The target is the HicB-like antitoxin of toxin-antitoxin system domain-containing protein.

Target sequence: MMYRFLVIVEQTDGNYSAYSPDLPGCVATGATREEAEERMHEAIELHIEGLREDGLPIPPSRSSVGVTQIARKKN

Starting antibody Fv, with heavy chain (HC) and light chain (LC) each numbered sequentially: VH: EVQLVESGAEVKKPGSSVKVSCKASGYTFRFYFIHWVRQAPGQGLEWMGGIATYNGDAYYAQKFQGRVTITADESTSTAYMELSSLRSEDTAVYYCARSRGGNVYTIAVWGQGTTVTVSS VL: QSALTQPASVSGSLGQSVTISCTGTSSDVGNLNYVSWYQQHPGKAPNLMIYEDNRASGVSNRFSGSKSGNTASLTISGLQAEDEADYYCSSEAGIPVLVFGGGTKLTVL

Here is the predicted structure of the unmutated complex.
């Protein structure tokens, strides 16, 4: 079985930050979006191991991505 | 038993540097974030920075950017904080501390503290 | 100061309840994400008491945490002499940036 968690990558001043709405306090950064996402993958693995080592439950995944399009009316 | 044991007290002159060590035991070092927090005499807690031990990425409070260097050595399960260009206002107790599993913003385990005295 | 604001001191009588506030005063801490509370007795390292609205392991149920808007609160009921200590809140202030409040000295009368 695979864990599936939404990862959000945001541009910050001079850097990129990654987090997951379903994994409080699990974060990563990188010089590029790709690097932040790759580091977030590893951060999530370690986050889960830290929860297990502390005897804490692993949160369920409850978030998903949605994209919508709204027509631009004004020029 | 989870423990963070810091190096001993230091007396330093202004303009010098100090490097404090923090030896971790009783847990898997790479799973947790290490914080450095200081407390001047009679004052509150001040976050200096921290490190993701699994990849060595260090982060700093803006006040300390450029003067502090935080590192970690997985092979010895030891984190380090080096503060340069010391001034008398850097006299404080310096704590290393470990995150709670699963949350870098929650500090679960504290070292005993290292007193650094800067005197002229 | 982009920090968290706490009252410098609070007091209460044995057996009563007190509440210590922690207010975010800037955009860096405005939503008070991942608030924690620490107790510190003189000469000792801080101890985690509360993270968000959860008690740390071994912490008495007399301690509870809550948040409303930009203010977090630590409530201690049934005050005992050993509750006399300094209390600090902390909050996320960036990724992964943390900030502490200035601390509150609790005196038990």
């Amino acid at each position: 079985m695979m864990y599936r968690f939404l990862v959000i990558v945001e541009q910050t001043d001079g850097n990129y930050s990654a987090y997951s709405p379903d994994l409080p306090g699990c974060v990563a950064t990188g010089a590029t979006r790709e690097e932040a996402e790759e580091r977030m993958h590893e951060a999530i693995e370690l986050h889960i191991e830290g929860l297990r080592e502390d005897g804490l439950p692993i949160p369920p995944s409850r978030s998903s991505v949605g994209v919508t399009q709204i027509a631009r009316k004004k020029n | 038993e989870v423990q963070l044991v810091e190096s001993g007290a230091e007396v330093k002159k202004p303009g010098s540097s100090v490097k404090v060590s923090c030896k971790a035991s009783g847990y898997t070092f790479r799973f947790y974030f290490i914080h450095w927090v200081r407390q001047a005499p009679g004052q509150g807690l001040e976050w200096m920075g921290g490190i993701a031990t699994y990849n060595g990425d260090a982060y700093y409070a803006q006040k300390f950017q450029g003067r502090v260097t935080i590192t970690a050595d997985e092979s010895t399960s030891t984190a380090y904080m080096e503060l340069s260009s010391l001034r008398s206002e850097d006299t404080a107790v310096y704590y290393c501390a470990r995150s709670r599993g699963g949350n870098v913003y929650t500090i679960a385990v504290w070292g005993q503290g290292t007193t650094v005295t800067v005197s002229s | 100061q982009s920090a968290l604001t706490q009252p410098a001191s609070v007091s209460g009588s044995l057996g009563q309840s007190v509440t210590i506030s922690c207010t975010g005063t800037s955009s860096d801490v405005g939503n008070l994400n991942y608030v924690s509370w620490y107790q510190q007795h003189p000469g000792k390292a801080p101890n985690l008491m509360i993270y968000e609205d959860n008690r740390a392991s071994g912490v008495s149920n007399r301690f509870s945490g809550s948040k409303s808007g930009n203010t977090a609160s630590l409530t201690i009921s049934g005050l005992q002499a050993e509750d006399e200590a300094d209390y600090y809140c902390s909050s996320e202030a960036g990724i992964p940036v943390l900030v502490f409040g200035g601390g509150t000295k609790l005196t038990v009368l």

All structures, and all gains, losses and neutral effects described here, are computed rather than measured.

## HC D57I

The CDR-H2 substitution D57I improves predicted binding. HC Asp57 forms a salt bridge with target Arg39, whereas isoleucine packs against the same residue, suggesting that the aliphatic part of the arginine is a useful surface. This mutant becomes the parent sequence.

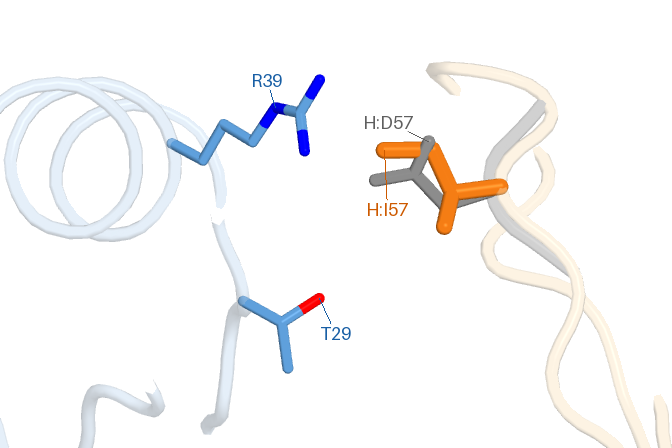
HC D57I beside target Thr29 and Arg39, with the old side chain gray, the new one orange and target residues blue. Dashes in these pictures mark polar contacts in a single prediction; only those that persist from model to model count as bonds in the text.

## HC G101W/V104Q

In CDR-H3, G101W/V104Q is expected to reduce affinity greatly. In the parent sequence, HC Gly101 lies against target Asp54, while HC Val104 packs on target Val27 and shares a backbone hydrogen bond with Gly25. The mutant cannot be placed reliably. Tryptophan may be too bulky here, although its effect is not isolated.

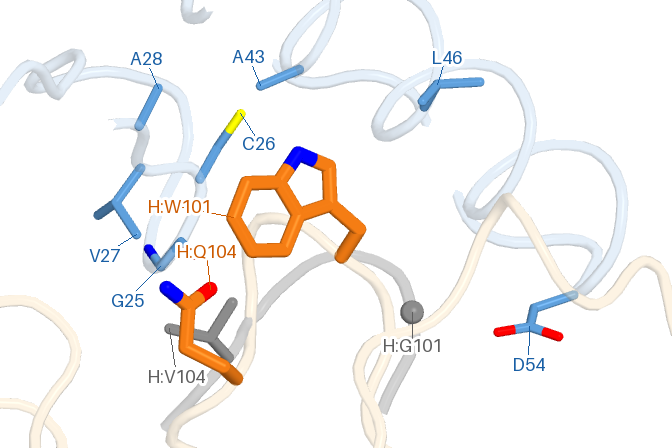
HC G101W/V104Q overlaid on the parent pose, near target Gly25, Val27 and Asp54.

## HC R100M/G101R

Predicted binding is much reduced by R100M/G101R in CDR-H3. HC Met100 loses a marginal contact with target Leu56, while HC Arg101 gains packing on target Gly50 and Leu51 and a salt bridge to Asp54. However, hydrogen bonds from HC Thr28 to target Glu53, and from HC Tyr32 to target Glu53 and Asp54, disappear. These losses may outweigh the new charge pair.

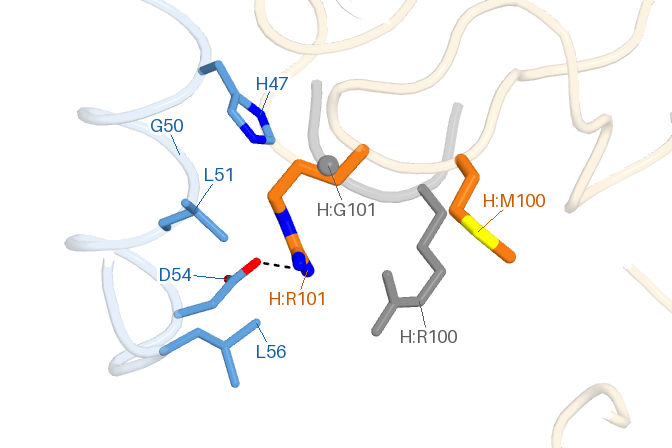
HC R100M/G101R with target Gly50, Leu51, Asp54 and Leu56.

## HC Y54H and LC N33K

Combining Y54H in CDR-H2 with N33K in CDR-L1 is expected to enhance affinity. HC His54 packs on target Glu42 and Leu46 as the larger tyrosine does, and LC residue 33 has no persistent target contact in either form. The contacts therefore do not explain the gain. Both substitutions are carried forward.

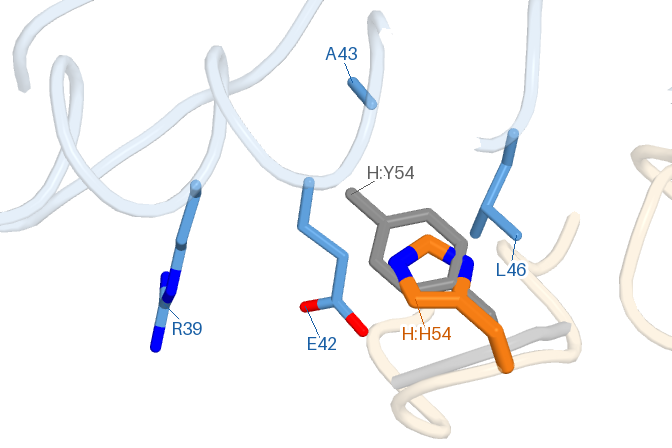
HC Y54H with target Arg39, Glu42, Ala43 and Leu46.

## HC R30K/Y32K/G102Y

The mutant R30K/Y32K/G102Y, spanning CDR-H1 and CDR-H3, shows sharply reduced predicted binding. HC Lys30 packs on target Leu46, and HC Lys32 replaces the tyrosine's hydrogen bonds to target Glu53 and Asp54 with a salt bridge to Asp54. HC Tyr102 packs against target Ala43 and His47 but lacks the glycine's backbone hydrogen bond to His47. The added contacts apparently do not compensate for the lost hydrogen bonds.

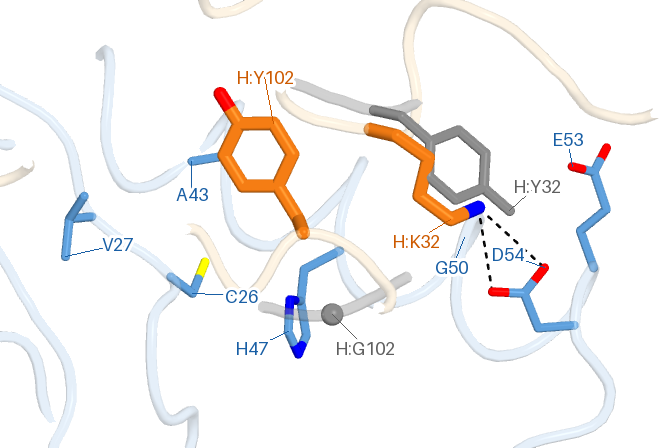
HC Y32K/G102Y with target Ala43, His47, Glu53 and Asp54.

## HC H54R

H54R in CDR-H2 is expected to reduce affinity substantially. Arginine keeps the histidine's packing on target Leu46 but not on Glu42, and forms no salt bridge despite its complementary charge. Since histidine and tyrosine each cover both residues, a ring probably suits this helical surface better than a long, flexible side chain.

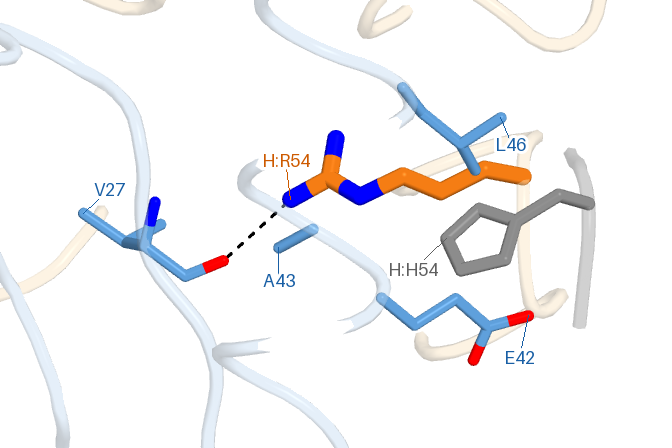
HC H54R near target Glu42, Ala43 and Leu46.

## HC T28H/R98H

With T28H in CDR-H1 and R98H in CDR-H3, predicted binding is greatly reduced. In the parent sequence, HC Thr28 hydrogen-bonds to target Glu53 and HC Arg98 forms a salt bridge with target Asp54. No dependable pose emerges for the mutant, but histidine, shorter and mostly neutral, is plausibly a poor replacement for that arginine.

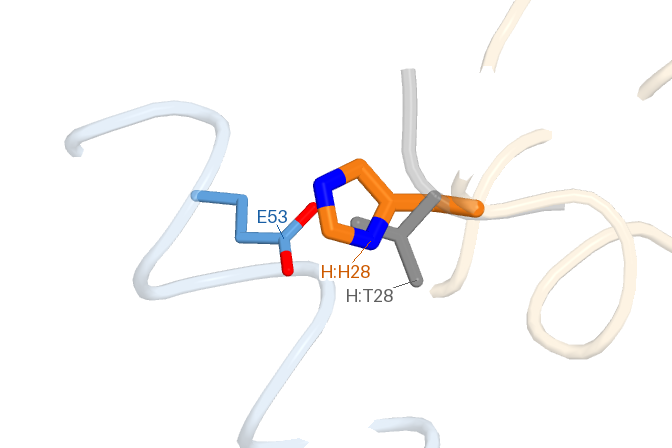
HC T28H beside target Glu53.

## HC S99D/R100L

The CDR-H3 pair S99D/R100L strongly reduces predicted binding. HC Ser99 has no stable target contact, and HC Arg100 only grazes target Asp54 and Leu56. The mutant's binding mode is uncertain. Adding a negative charge while removing a positive one may be unfavorable near the acidic target helix.

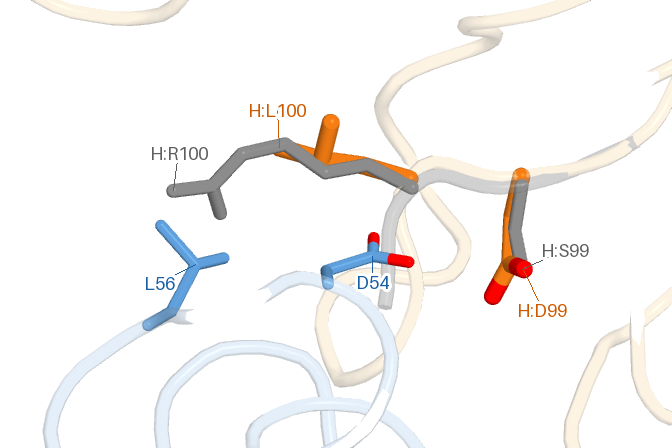
HC S99D/R100L superimposed on the parent pose, with target Asp54 and Leu56.

## LC Y34V

A large reduction in affinity is expected for Y34V in CDR-L1. Valine still packs on target Pro24, as tyrosine does, but the backbone hydrogen bond from HC Gly101 to target Asp54 is lost. The effect may thus be indirect, acting through the positioning of CDR-H3.

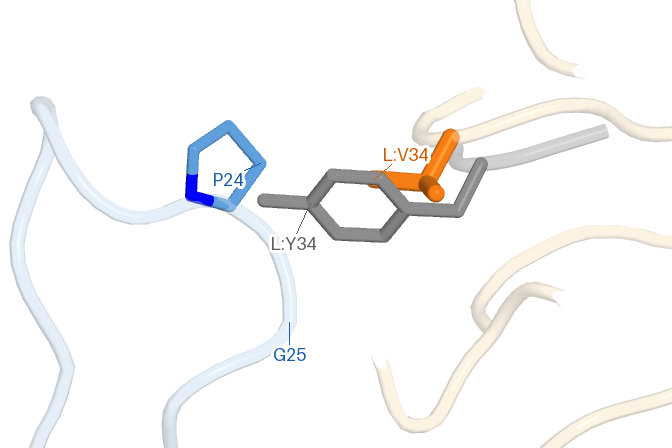
LC Y34V beside target Pro24 and Gly25.

## HC R98S/N103I/V104N

Predicted binding is severely reduced for R98S/N103I/V104N in CDR-H3. HC Ser98 loses the salt bridge to target Asp54, although HC Arg100 now forms one. HC residue 103 shifts its packing from target Gly25 to Val27, and HC Asn104 lacks the valine's backbone hydrogen bond to target Gly25. The loop appears to rearrange, with no single substitution clearly responsible.

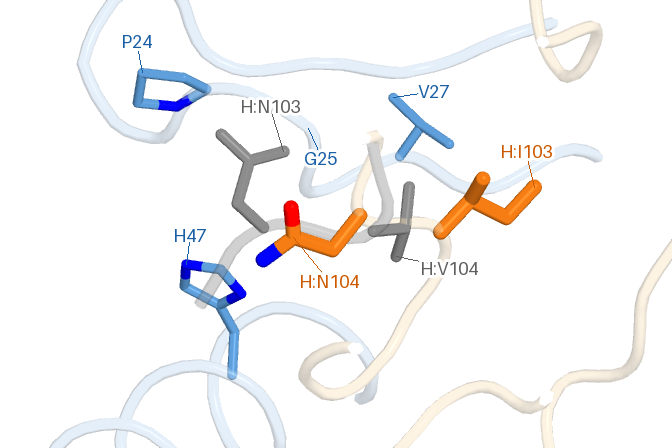
HC N103I/V104N near target Gly25, Val27 and His47, with the parent binder overlaid on the new pose.

## HC T28Q/F31M

In CDR-H1, T28Q/F31M is expected to reduce affinity considerably. HC Gln28 loses the threonine's hydrogen bonds to target Glu53. HC Met31 retains packing on target Glu49 and Glu53 but loses Leu46 and Gly50, suggesting that phenylalanine's broad ring covers the helix better. Either loss could contribute.

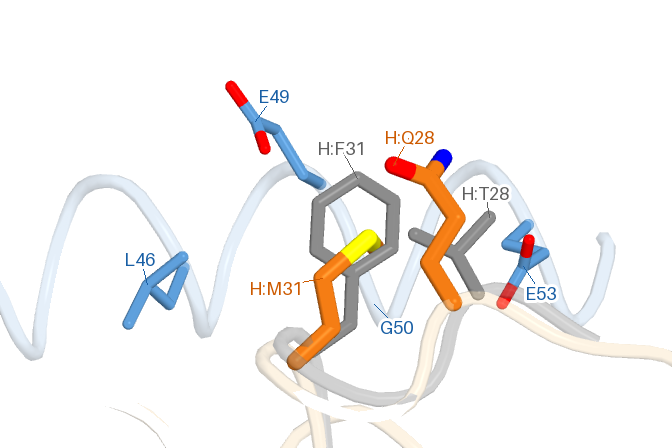
HC T28Q/F31M with target Leu46, Glu49, Gly50 and Glu53.

## HC R100L/A108S and LC Y34D

Together, R100L/A108S in CDR-H3 and Y34D in CDR-L1 improve predicted binding. HC Leu100 packs on target Leu56, which arginine only brushes, and HC Val104 gains packing on target Val27. HC residue 108 still makes no steady target contact, while LC Asp34 trades packing on target Pro24 for light contact with Pro24 and Gly25.

The hydrophobic leucine pairing is a plausible, though unisolated, source of the gain, and it casts suspicion on S99D in the earlier HC S99D/R100L mutant. All three substitutions enter the parent sequence.

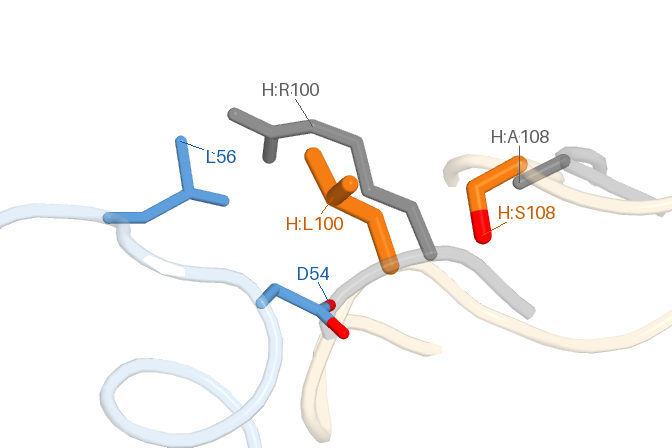
HC R100L/A108S with target Asp54 and Leu56.

## HC T28D/G101F

T28D in CDR-H1 with G101F in CDR-H3 greatly reduces predicted binding. HC Thr28 and the HC Gly101 backbone normally hydrogen-bond to target Glu53 and Asp54, respectively, and the mutant has no reliable pose. Aspartate may repel the glutamate, while phenylalanine may crowd the helix.

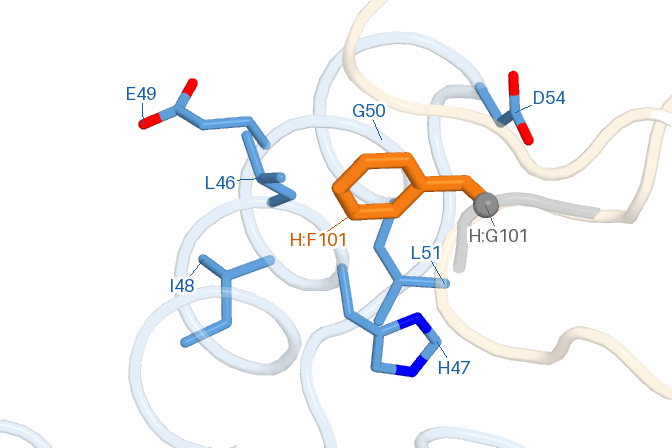
HC G101F overlaid on the parent pose, near target His47, Gly50, Leu51 and Asp54.

## HC I57S/L100R

Predicted binding is reduced by I57S in CDR-H2 combined with the CDR-H3 reversion L100R. HC Ser57 scarcely reaches target Arg39, consistent with a benefit from isoleucine's larger nonpolar surface. HC Arg100 still packs on target Leu56, but HC Phe31 and Tyr32 lose their contacts with target Gly50, so the cost may be spread across the interface.

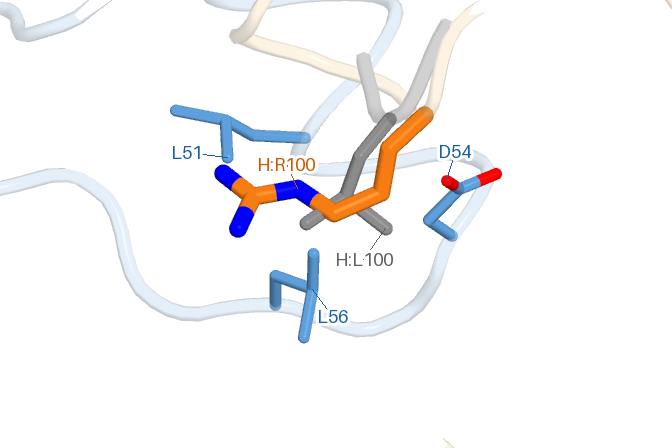
HC L100R with target Leu51, Asp54 and Leu56.

## HC N103I

N103I in CDR-H3 leaves predicted binding essentially unchanged. Packing at this position moves from target Gly25 to Leu51. HC Tyr32 gains packing on target Glu53, while HC Val104 loses it on target Val27. These changes seem to balance, and the parent sequence keeps asparagine.

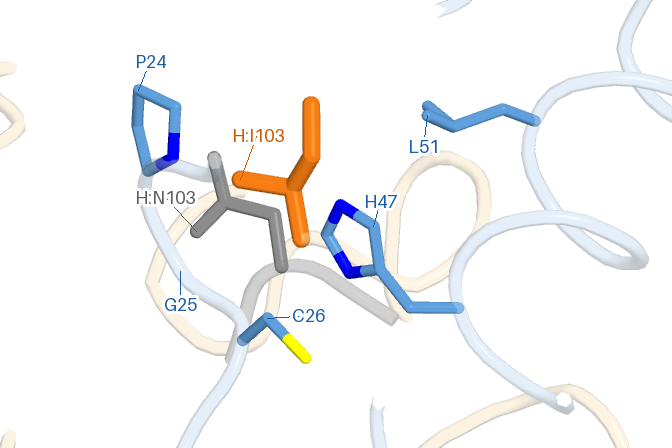
HC N103I near target Gly25, His47 and Leu51.

## HC L100D/N103Q

The CDR-H3 mutant L100D/N103Q is expected to have much lower affinity. In the parent sequence, HC Leu100 and Asn103 rest on target Leu56 and Gly25, respectively. The mutant cannot be positioned with confidence, but aspartate would plausibly match target Leu56 poorly and repel nearby Asp54.

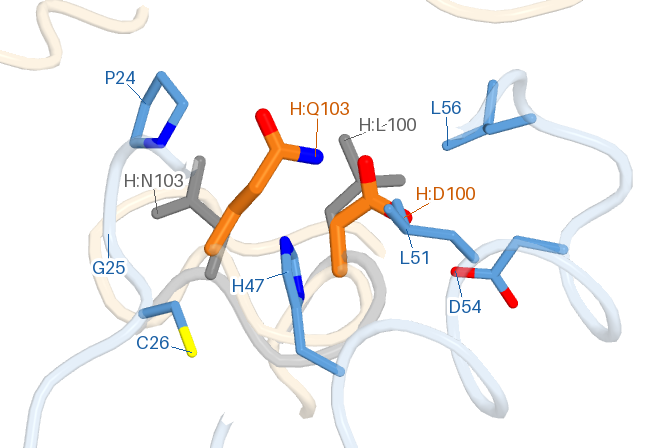
HC L100D/N103Q superimposed on the parent pose, near target Gly25, Asp54 and Leu56.

## HC L100D/N103I and LC D34Y

Pairing L100D/N103I in CDR-H3 with the CDR-L1 reversion D34Y sharply reduces predicted binding. The replaced residues contact target Leu56, Gly25 and, lightly, Pro24, and no trustworthy pose is obtained for the mutant. Because HC N103I alone is neutral and LC Tyr34 occurs in earlier parent sequences, HC Asp100 is the likeliest cause.

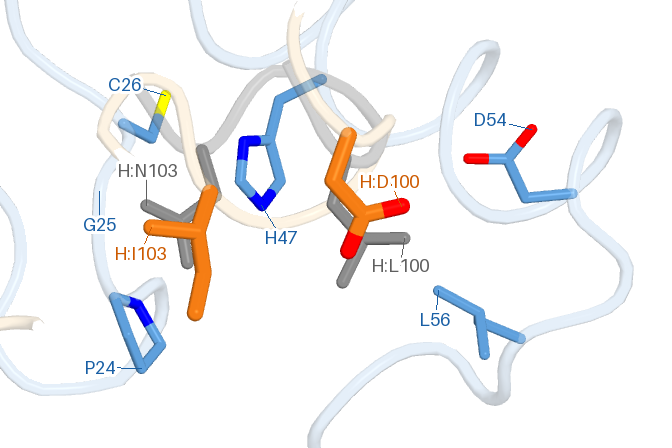
HC L100D/N103I near target Gly25, Asp54 and Leu56.

## Preferences of the target

The best design carries HC Y54H/D57I/R100L/A108S and LC N33K/Y34D. Its predicted binding is greatly improved over the start, and its interface is modelled with confidence.

Final sequence: VH: EVQLVESGAEVKKPGSSVKVSCKASGYTFRFYFIHWVRQAPGQGLEWMGGIATHNGIAYYAQKFQGRVTITADESTSTAYMELSSLRSEDTAVYYCARSLGGNVYTISVWGQGTTVTVSS VL: QSALTQPASVSGSLGQSVTISCTGTSSDVGNLKDVSWYQQHPGKAPNLMIYEDNRASGVSNRFSGSKSGNTASLTISGLQAEDEADYYCSSEAGIPVLVFGGGTKLTVL

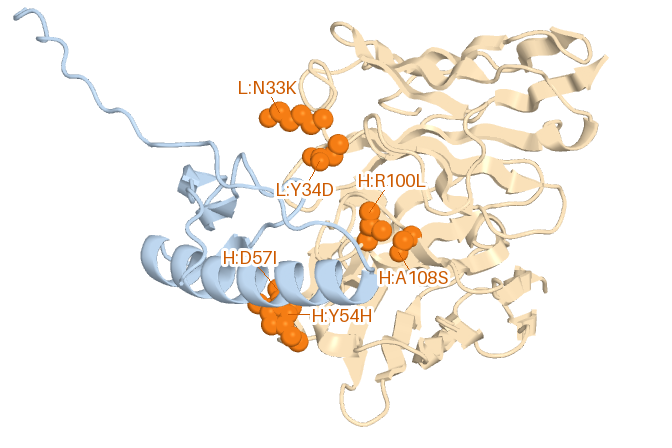
The final complex, with the target pale blue, the binder pale orange and side chains that differ from the start as orange spheres.

The predictions favor a binder that meets target Glu53 and Asp54 with hydrogen bonds from HC Thr28 and Tyr32 and a salt bridge from HC Arg98. Along the same helix they favor rings at HC positions 31 and 54, with HC Arg30 pairing with target Glu42. Aliphatic side chains are preferred at HC positions 57 and 100, against target Arg39 and Leu56. In CDR-H3, HC Gly101, Gly102 and Val104 supply backbone hydrogen bonds to target Asp54, His47 and Gly25, respectively, while HC position 103 accepts either asparagine or isoleucine.

The predictions disfavor bulky replacements for the two glycines, aspartate at HC positions 28, 99 or 100, arginine at HC position 54 and valine at LC position 34. Only the last two are isolated by single substitutions. Overall, the favored designs add nonpolar packing while preserving the hydrogen bonds to the acidic helix.